Researcher: The target is a secreted protein from Microvirga, and the sequence may be only one domain of it. The binder is a 69-residue miniprotein. Residues are numbered along each chain as shown.
Target sequence: MPRSKFFFCLAVLTILPVSARADFWTENGCNLDKPQPLFKNAGFRLDPKKGTAQETLKLSDGVTLRLEQSQCEYQTRTYTFILKEAPGDMDQVGWQYRKAVELLTLLESRSTPKLKFSDEKKALTSYARLVADPKPEVEINVTPPDAETPELITVADQVGQQDTRILVKIWSGPY
Starting binder sequence: NSDKRRKRIIKMIEKMLEHILKLRKRILKKSKDSDDDDDDDDDSDEFLMDRLKRLLKFLPFAIAQLANN

A model of the two together, with the target as the first chain:
């Protein structure tokens, strides 16, 4: 008669996924969790090792947006607008700022859910009007008067042979 | 109203200082421990320093808001 080996202590396999993926936000003790998608159907991809997220959205014929999000204590959103046609006014002072305001307005009209950049556009427009030679990559204060969270914005351009890019970077925090 | 706005700005400054001190502690800890371990020091040190530098850039704006009452 085969003796039952009833005491096979094989309880074993029920505990396996205890090593939840250590991710950037947990490992760094971030106040913010991982970024969430800003857009519907924009190919959201998370990189939990680097703590970044990316989305890509076609805004119009010849205009594509790449968004990168990064956050821990503060949030960084980098809006890279990729233009197949070079802007016609690139020889004029402040062209990057005028184009950034146009592109943010285009993004407002095409985003789902709707985004609003009223304060950002106002700050960019004011800077470009008040400064005789507005330079790219200047940090501009966007912070609304009653906000508990400061916000800064920069505008940069990358003029290449295949496209022209406008980079709008927004920092807000800490949270 | 003025008191409430002032209190919100003070809380924002306190939060910034808390994060700055937390990051400073982590940077100092890594520099003391990582003399032997230089594996991830490029990404970690640069990343922590960039976060600290950004928080230090926010602080003057918050102080200016407080000074303007």
């Amino acid at each position: 008669m085969p003796r039952s080996k009833f005491f096979f202590c094989l309880a074993v396999l029920t505990i396996l996924p205890v090593s939840a993926r250590a991710d950037f936000w947990t490992e760094n003790g971030c106040n913010l969790d991982k970024p969430q998608p800003l857009f519907k159907n924009a190919g959201f991809r998370l990189d939990p090792k680097k703590g970044t997220a990316q989305e890509t959205l076609k805004l119009s014929d010849g205009v594509t947006l790449r968004l990168e999000q990064s956050q821990c204590e503060y949030q960084t959103r980098t809006y890279t607008f990729i233009l197949k046609e070079a802007p016609g006014d690139m020889d004029q002072v402040g062209w990057q700022y005028r184009k950034a305001v146009e592109l943010l307005t285009l993004l407002e009209s095409r985003s789902t859910p709707k985004l609003k950049f009223s304060d950002e556009k106002k700050a960019l427009t004011s800077y470009a009007r008040l400064v005789a030679d507005p330079k790219p990559e200047v940090e501009i204060n966007v912070t609304p008067p009653d906000a508990e969270t400061p916000e800064l914005i920069t505008v940069a351009d990358q003029v290449g042979q295949q496209d022209t890019r406008i980079l709008v970077k927004i920092w807000s925090g800490p949270y | 109203n003025s008191d409430k706005r002032r209190k919100r700005i003070i809380k924002m400054i306190e939060k910034m200082l808390e994060h700055i001190l937390k990051l400073r502690k982590r940077i100092l800890k890594k520099s003391k421990d990582s003399d032997d371990d230089d594996d991830d020091d490029d990404d970690s040190d640069e990343f922590l320093m960039d976060r600290l530098k950004r928080l230090l850039k926010f602080l003057p704006f918050a102080i200016a808001q407080l000074a303007n009452n």
How does the starting design sit?

Modeller: Two binder helices lie across target loops and strands. On helix 1, Met12 and Met16 pack on the target's Pro150, Arg8 pairs with its Glu148, and His19 and Arg26 reach its Asn31 and Asn28. On helix 2, Phe58 packs among Pro150, Leu152, Trp171 and Ser172, while Arg51, Arg54 and Lys57 face the acids Glu73 and Glu139. All of this is computed, not measured: the structures are predicted, and each verdict on binding is derived from how the interfaces in them score. This design is the first reference.

Researcher: The first mutant has two swaps, Arg5 to Lys and Arg51 to Tyr. Arg5 hydrogen-bonds to the backbone of the target's Pro145. Arg51 packs on Cys72 and Tyr74 and forms a salt bridge with Glu73. What happens?

Modeller: The pair is predicted to bind more weakly, so the reference stays. Neither new side chain gets a reliable placement. Lys keeps the positive charge at 5, but Tyr has none to offer Glu73, which may be part of the cost. The two effects can't be separated here.

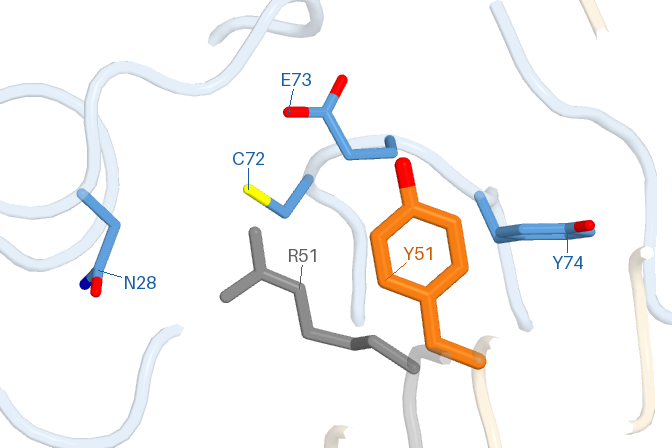
Arg51 to Tyr on the binder, old side chain gray and new one orange, beside the target's Asn28, Cys72, Glu73 and Tyr74 in blue. Only one of the repeated predictions is pictured each time, with dashes for its possible hydrogen bonds; the text counts only contacts that most of the models share.

Researcher: Next, Arg5 to Ile together with Leu55 to Lys. Leu55, on helix 2, packs on the target's Tyr74 and Pro174. Does this mutant do better?

Modeller: No, it is expected to hurt binding, and the reference is unchanged. The model is unsure where either residue goes. Ile cannot make the side-chain hydrogen bond that Arg5 makes, and Lys brings charge to a spot where Leu packs on a ring and a proline. Either swap, or both, could be responsible.

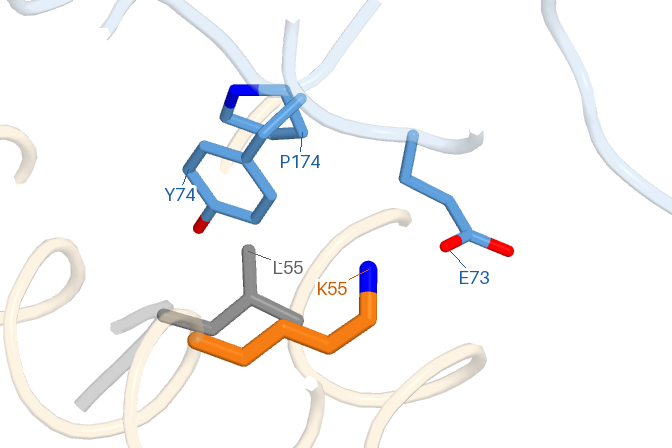
Leu55 to Lys on the binder, with the target's Glu73, Tyr74 and Pro174.

Researcher: What if position 55 stays nonpolar but grows, with Leu55 to Phe as the only swap?

Modeller: This mutant, too, is predicted to bind more weakly than the reference, which is kept. Phe55 has no dependable pose against Tyr74 and Pro174. Since it is as greasy as Leu, its extra bulk is the likelier problem.

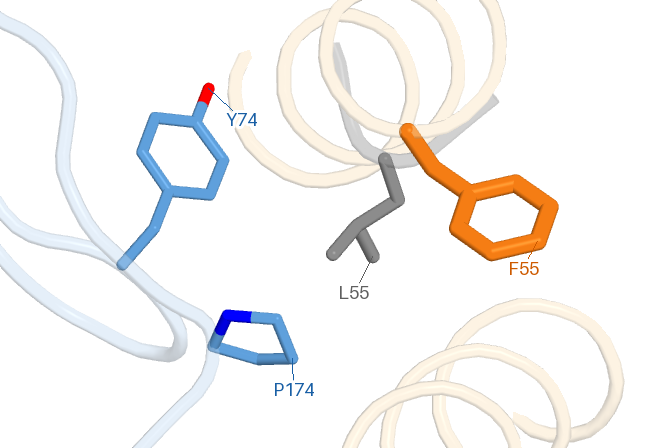
Leu55 to Phe, the variant laid onto the earlier design's pose, with the target's Tyr74 and Pro174.

Researcher: On helix 1, Met12 packs on the target's Thr149 and Pro150. How does Met12 to Asp fare?

Modeller: Binding is predicted to weaken, and the swap is dropped. Asp12 isn't placed with confidence. A short, charged side chain is probably a poor replacement for a long, nonpolar one next to Pro150.

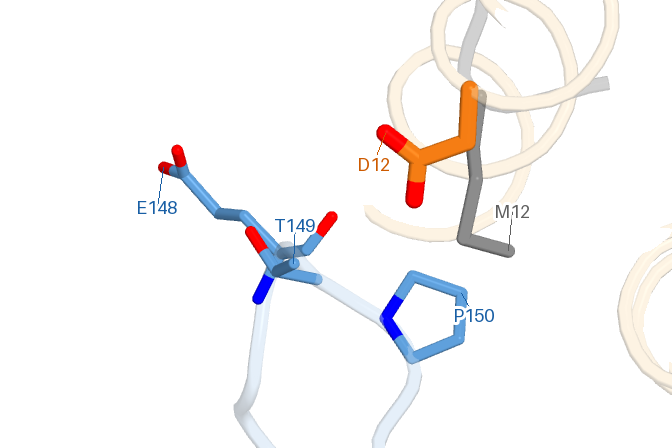
Met12 to Asp on the binder, with the target's Glu148, Thr149 and Pro150.

Researcher: Now two swaps on helix 2, Phe47 to Asn and Arg54 to Asp. Phe47 packs on the target's Phe24. Arg54 packs on Tyr74 and Trp171 and pairs with Glu139. Asp there would face that same acid, wouldn't it?

Modeller: It would give up that salt bridge, yet this mutant is predicted to bind more tightly. Both swaps are carried forward in a new reference. Asp54 hydrogen-bonds to Tyr74 and Trp171 and still packs on both, whereas Asn47 makes only slight contact with Phe24. Perhaps the polar contacts outweigh the lost charge pair, but no mutant tests either swap alone.

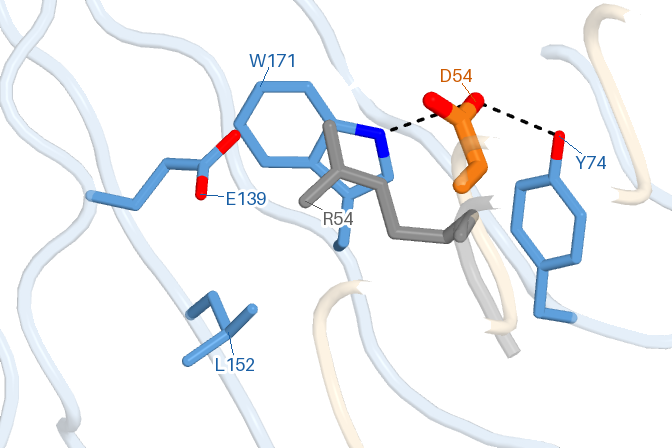
Arg54 to Asp on the binder, with the target's Tyr74, Glu139, Leu152 and Trp171.

Researcher: In that reference, Phe58 packs on the target's Pro150, Leu152, Trp171, Ser172 and Gly173. What does Phe58 to Arg do?

Modeller: It is expected to hurt badly, so Phe58 remains. Arg58 has no trustworthy placement. The likely reason is a charged side chain put where a nonpolar ring sits against Pro150, Leu152 and Trp171.

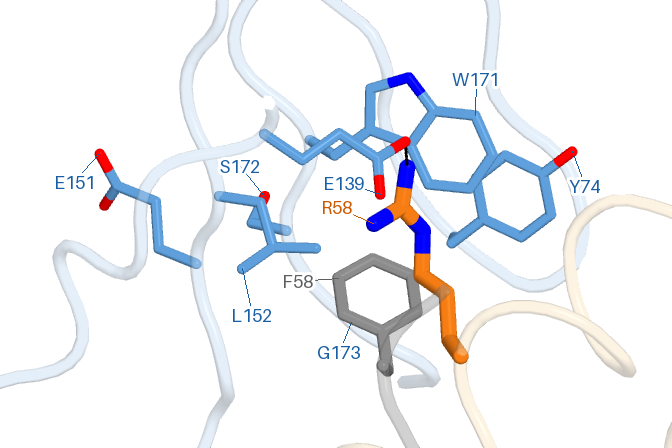
Phe58 to Arg on the binder, with the target's Tyr74, Glu139, Glu151, Leu152, Trp171, Ser172 and Gly173.

Researcher: Back on helix 1, consider Lys15 to Arg with Leu23 to Asp. Lys15 packs on the target's Pro174 and Tyr175, and Leu23 packs on Glu73.

Modeller: That mutant is predicted to bind far more weakly, and neither swap is kept. Both positions lose a confident pose. Lys to Arg preserves charge, while Asp23 sets one acid near another, Glu73, so repulsion is a plausible contributor. The pairing leaves the blame open.

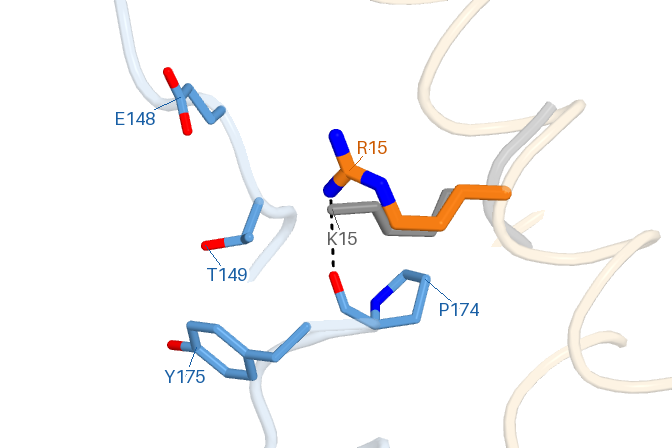
Lys15 to Arg on the binder, with the target's Glu148, Thr149, Pro174 and Tyr175.

Researcher: Then Leu23 to Lys, alone, should offer Glu73 an opposite charge. Does it?

Modeller: Not in any pose the model trusts. The swap is expected to hurt severely, and the reference holds. Charge matching with Glu73 evidently isn't enough, and Leu23's single target contact doesn't explain so large a loss.

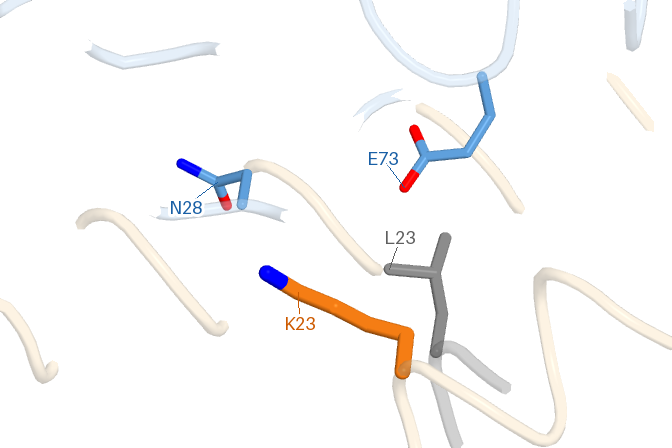
Leu23 to Lys, the variant laid onto the earlier design's pose, with the target's Asn28 and Glu73.

Researcher: Arg51 now hydrogen-bonds to the target's Asn28, pairs with Glu73 and packs on Tyr74. What about Arg51 to Leu by itself?

Modeller: The mutant is predicted to bind more weakly, and Arg51 stays. Here the model does give a pose, and it is a shifted one. Leu51 packs on Phe24 instead, Arg8 loses Asp146, and Met12 trades Glu148 and Thr149 for Pro174. A nonpolar side chain cannot replace the salt bridge to Glu73, which probably accounts for some of the loss.

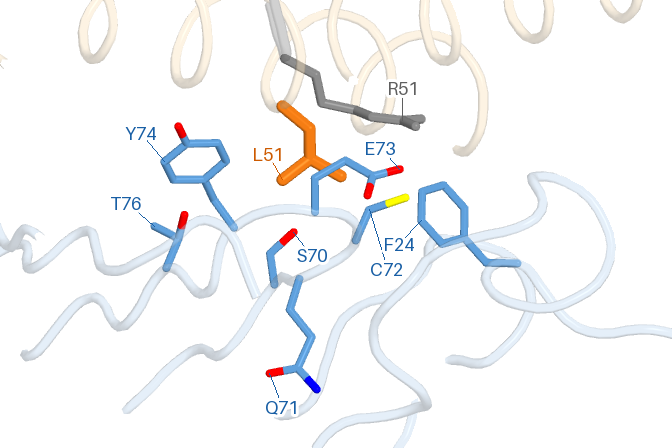
Arg51 to Leu on the binder, with the target's Phe24, Ser70, Gln71, Cys72, Glu73, Tyr74 and Thr76.

Researcher: Near the end of helix 2, Phe61 packs on the target's Glu139, Asn141 and Leu152. How does the smaller Phe61 to Val compare?

Modeller: It is predicted to bind more tightly, and Val61 joins Asn47 and Asp54 in the reference. Val61 keeps Asn141 and Leu152, adds Pro150 and leaves Glu139. Elsewhere, Arg8 regains its salt bridge with Glu148 but loses Asp146, and Arg26 loses a hydrogen bond to the backbone of Asn28. A compact nonpolar side chain may simply suit this spot better than a large ring.

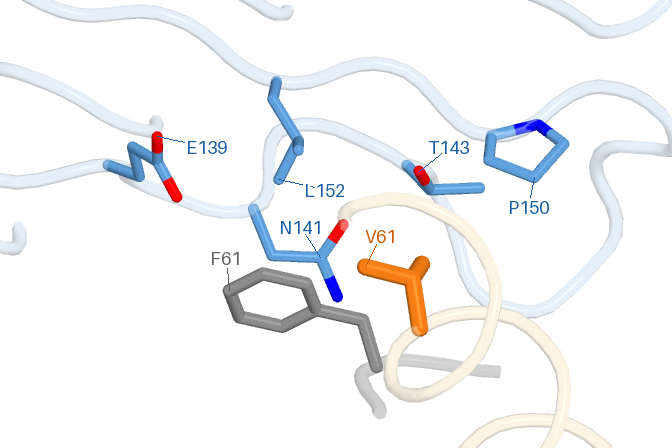
Phe61 to Val on the binder, with the target's Glu139, Asn141, Thr143, Pro150 and Leu152.

Researcher: Next come Leu48 to His and Phe58 to Trp. Leu48 only grazes the target's Asn28, while Phe58 packs on Tyr74, Pro150, Leu152, Trp171, Ser172 and Gly173. Does a larger ring at 58 work?

Modeller: Together the swaps are expected to hurt binding a great deal, and the reference is retained. Neither His48 nor Trp58 is placed reliably. Trp is still aromatic, so its greater size may be the difficulty, though His48 could share the blame.

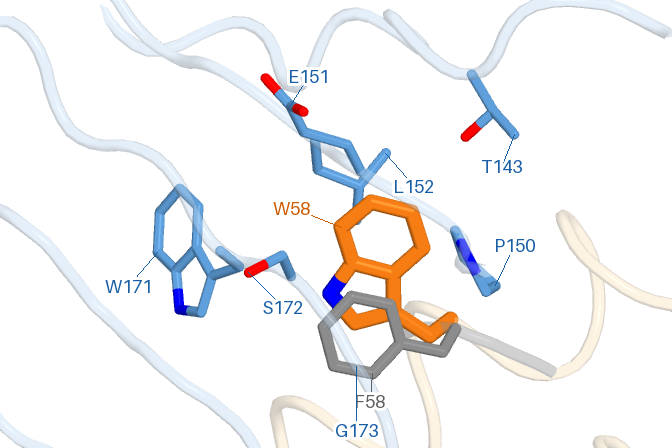
Phe58 to Trp, the variant laid onto the earlier design's pose, with the target's Thr143, Pro150, Glu151, Leu152, Trp171, Ser172 and Gly173.

Researcher: And the closest relative, Phe58 to Tyr, on its own?

Modeller: Even this mutant is predicted to bind much more weakly, so Phe58 is kept again. Tyr58 has no confident pose. It differs from Phe by one hydroxyl, which suggests that added polarity is costly against these largely nonpolar neighbors.

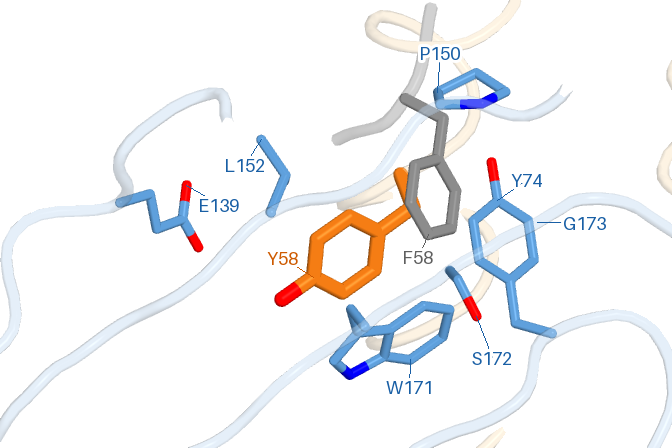
Phe58 to Tyr on the binder, with the target's Tyr74, Glu139, Pro150, Leu152, Trp171, Ser172 and Gly173.

Researcher: One turn of the helix or less away, Lys57 packs on the target's Glu139 and forms a salt bridge with it. What does Lys57 to Trp do?

Modeller: A large loss is predicted, and Lys57 stays. The model can't settle Trp57. Trp carries no charge to pair with Glu139, which is the simplest explanation.

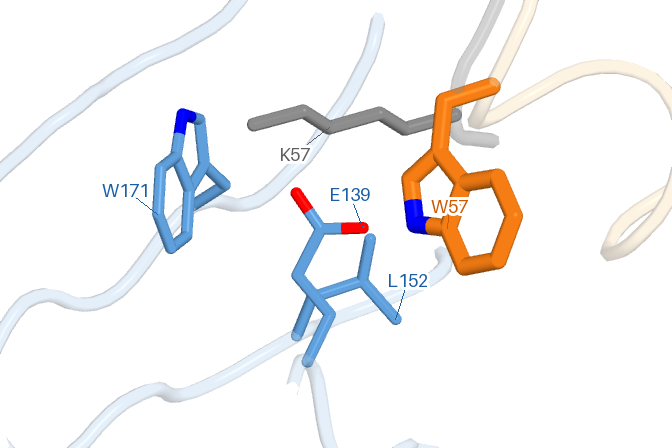
Lys57 to Trp on the binder, with the target's Glu139, Leu152 and Trp171.

Researcher: Consider Leu23 to His with Gln65 to Gly. Leu23 now hardly meets the target's Glu73, and Gln65 hydrogen-bonds to the backbone of Ala147.

Modeller: The double mutant is expected to bind far more weakly, leaving the reference as it was. Neither position has a firm pose. Gly65 has no side chain to make that hydrogen bond, but His23 changes too, so the cause stays unresolved.

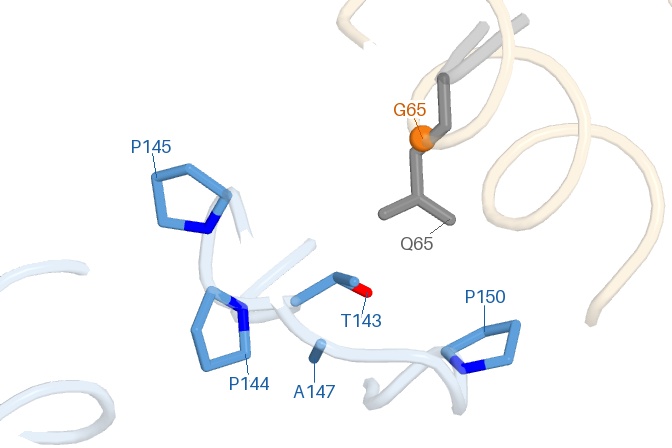
Gln65 to Gly on the binder, with the target's Thr143, Pro144, Pro145, Ala147 and Pro150.

Researcher: On helix 1, Met16 packs on the target's Pro174. What follows from Met16 to Ile?

Modeller: Tighter binding is predicted, and Ile16 enters the reference. It packs on Pro174 just as Met did. Around it, Arg8 gains a hydrogen bond to the backbone of Pro145 and packing on Asp146 but loses its salt bridge with Glu148. Met12 leaves Pro174, and Leu55 moves from Glu73 to Pro174. Ile is nonpolar like Met, so the site's character is preserved, but the contacts don't clearly show why it gains.

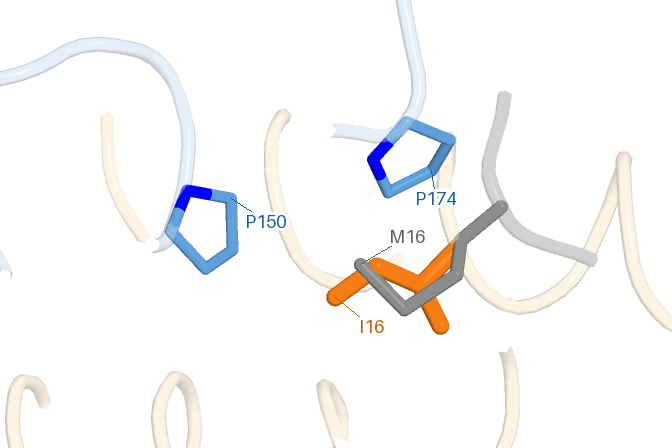
Met16 to Ile on the binder, with the target's Pro150 and Pro174.

Researcher: Which design is best overall, then?

Modeller: The one carrying Met16 to Ile, Phe47 to Asn, Arg54 to Asp and Phe61 to Val. It is predicted to bind far more tightly than the starting design, with a confidently modelled interface. Whether it binds in reality is unknown.
Final binder sequence: NSDKRRKRIIKMIEKILEHILKLRKRILKKSKDSDDDDDDDDDSDENLMDRLKDLLKFLPVAIAQLANN

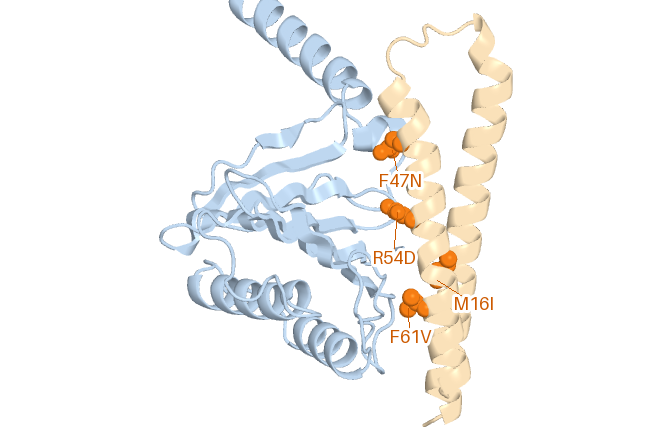
The whole final complex, target pale blue and binder pale orange, with the side chains that differ from the start as orange spheres.

Researcher: What does this target want from a binder?

Modeller: The predictions favor a nonpolar center with charged and polar contacts around it. Phe58 is the clearest anchor, among Pro150, Leu152 and Trp171: Arg and Tyr each do much worse alone, as does Trp alongside a second swap. Leu suits 55, where Phe is worse alone and Lys is worse in a pair. Position 12 favors Met over Asp, position 16 favors Ile over Met, and position 61 favors Val over Phe.

Around that center, Lys57 should keep its positive charge for Glu139, and Arg51 should keep its own for Glu73; Leu fails there alone, and Tyr fails in a pair. Asp54 fits beside Tyr74 and Trp171, though its benefit was only seen together with Asn47. Leu23 is best left alone: Lys is much worse by itself, and Asp and His are in mutants that do much worse, for reasons the contacts don't reveal. Evidence on Arg5, Lys15 and Gln65 comes only from paired swaps, so keeping them is the cautious choice. Above all, avoid putting charge into the nonpolar center, and don't assume that a bigger ring or a matched charge will help.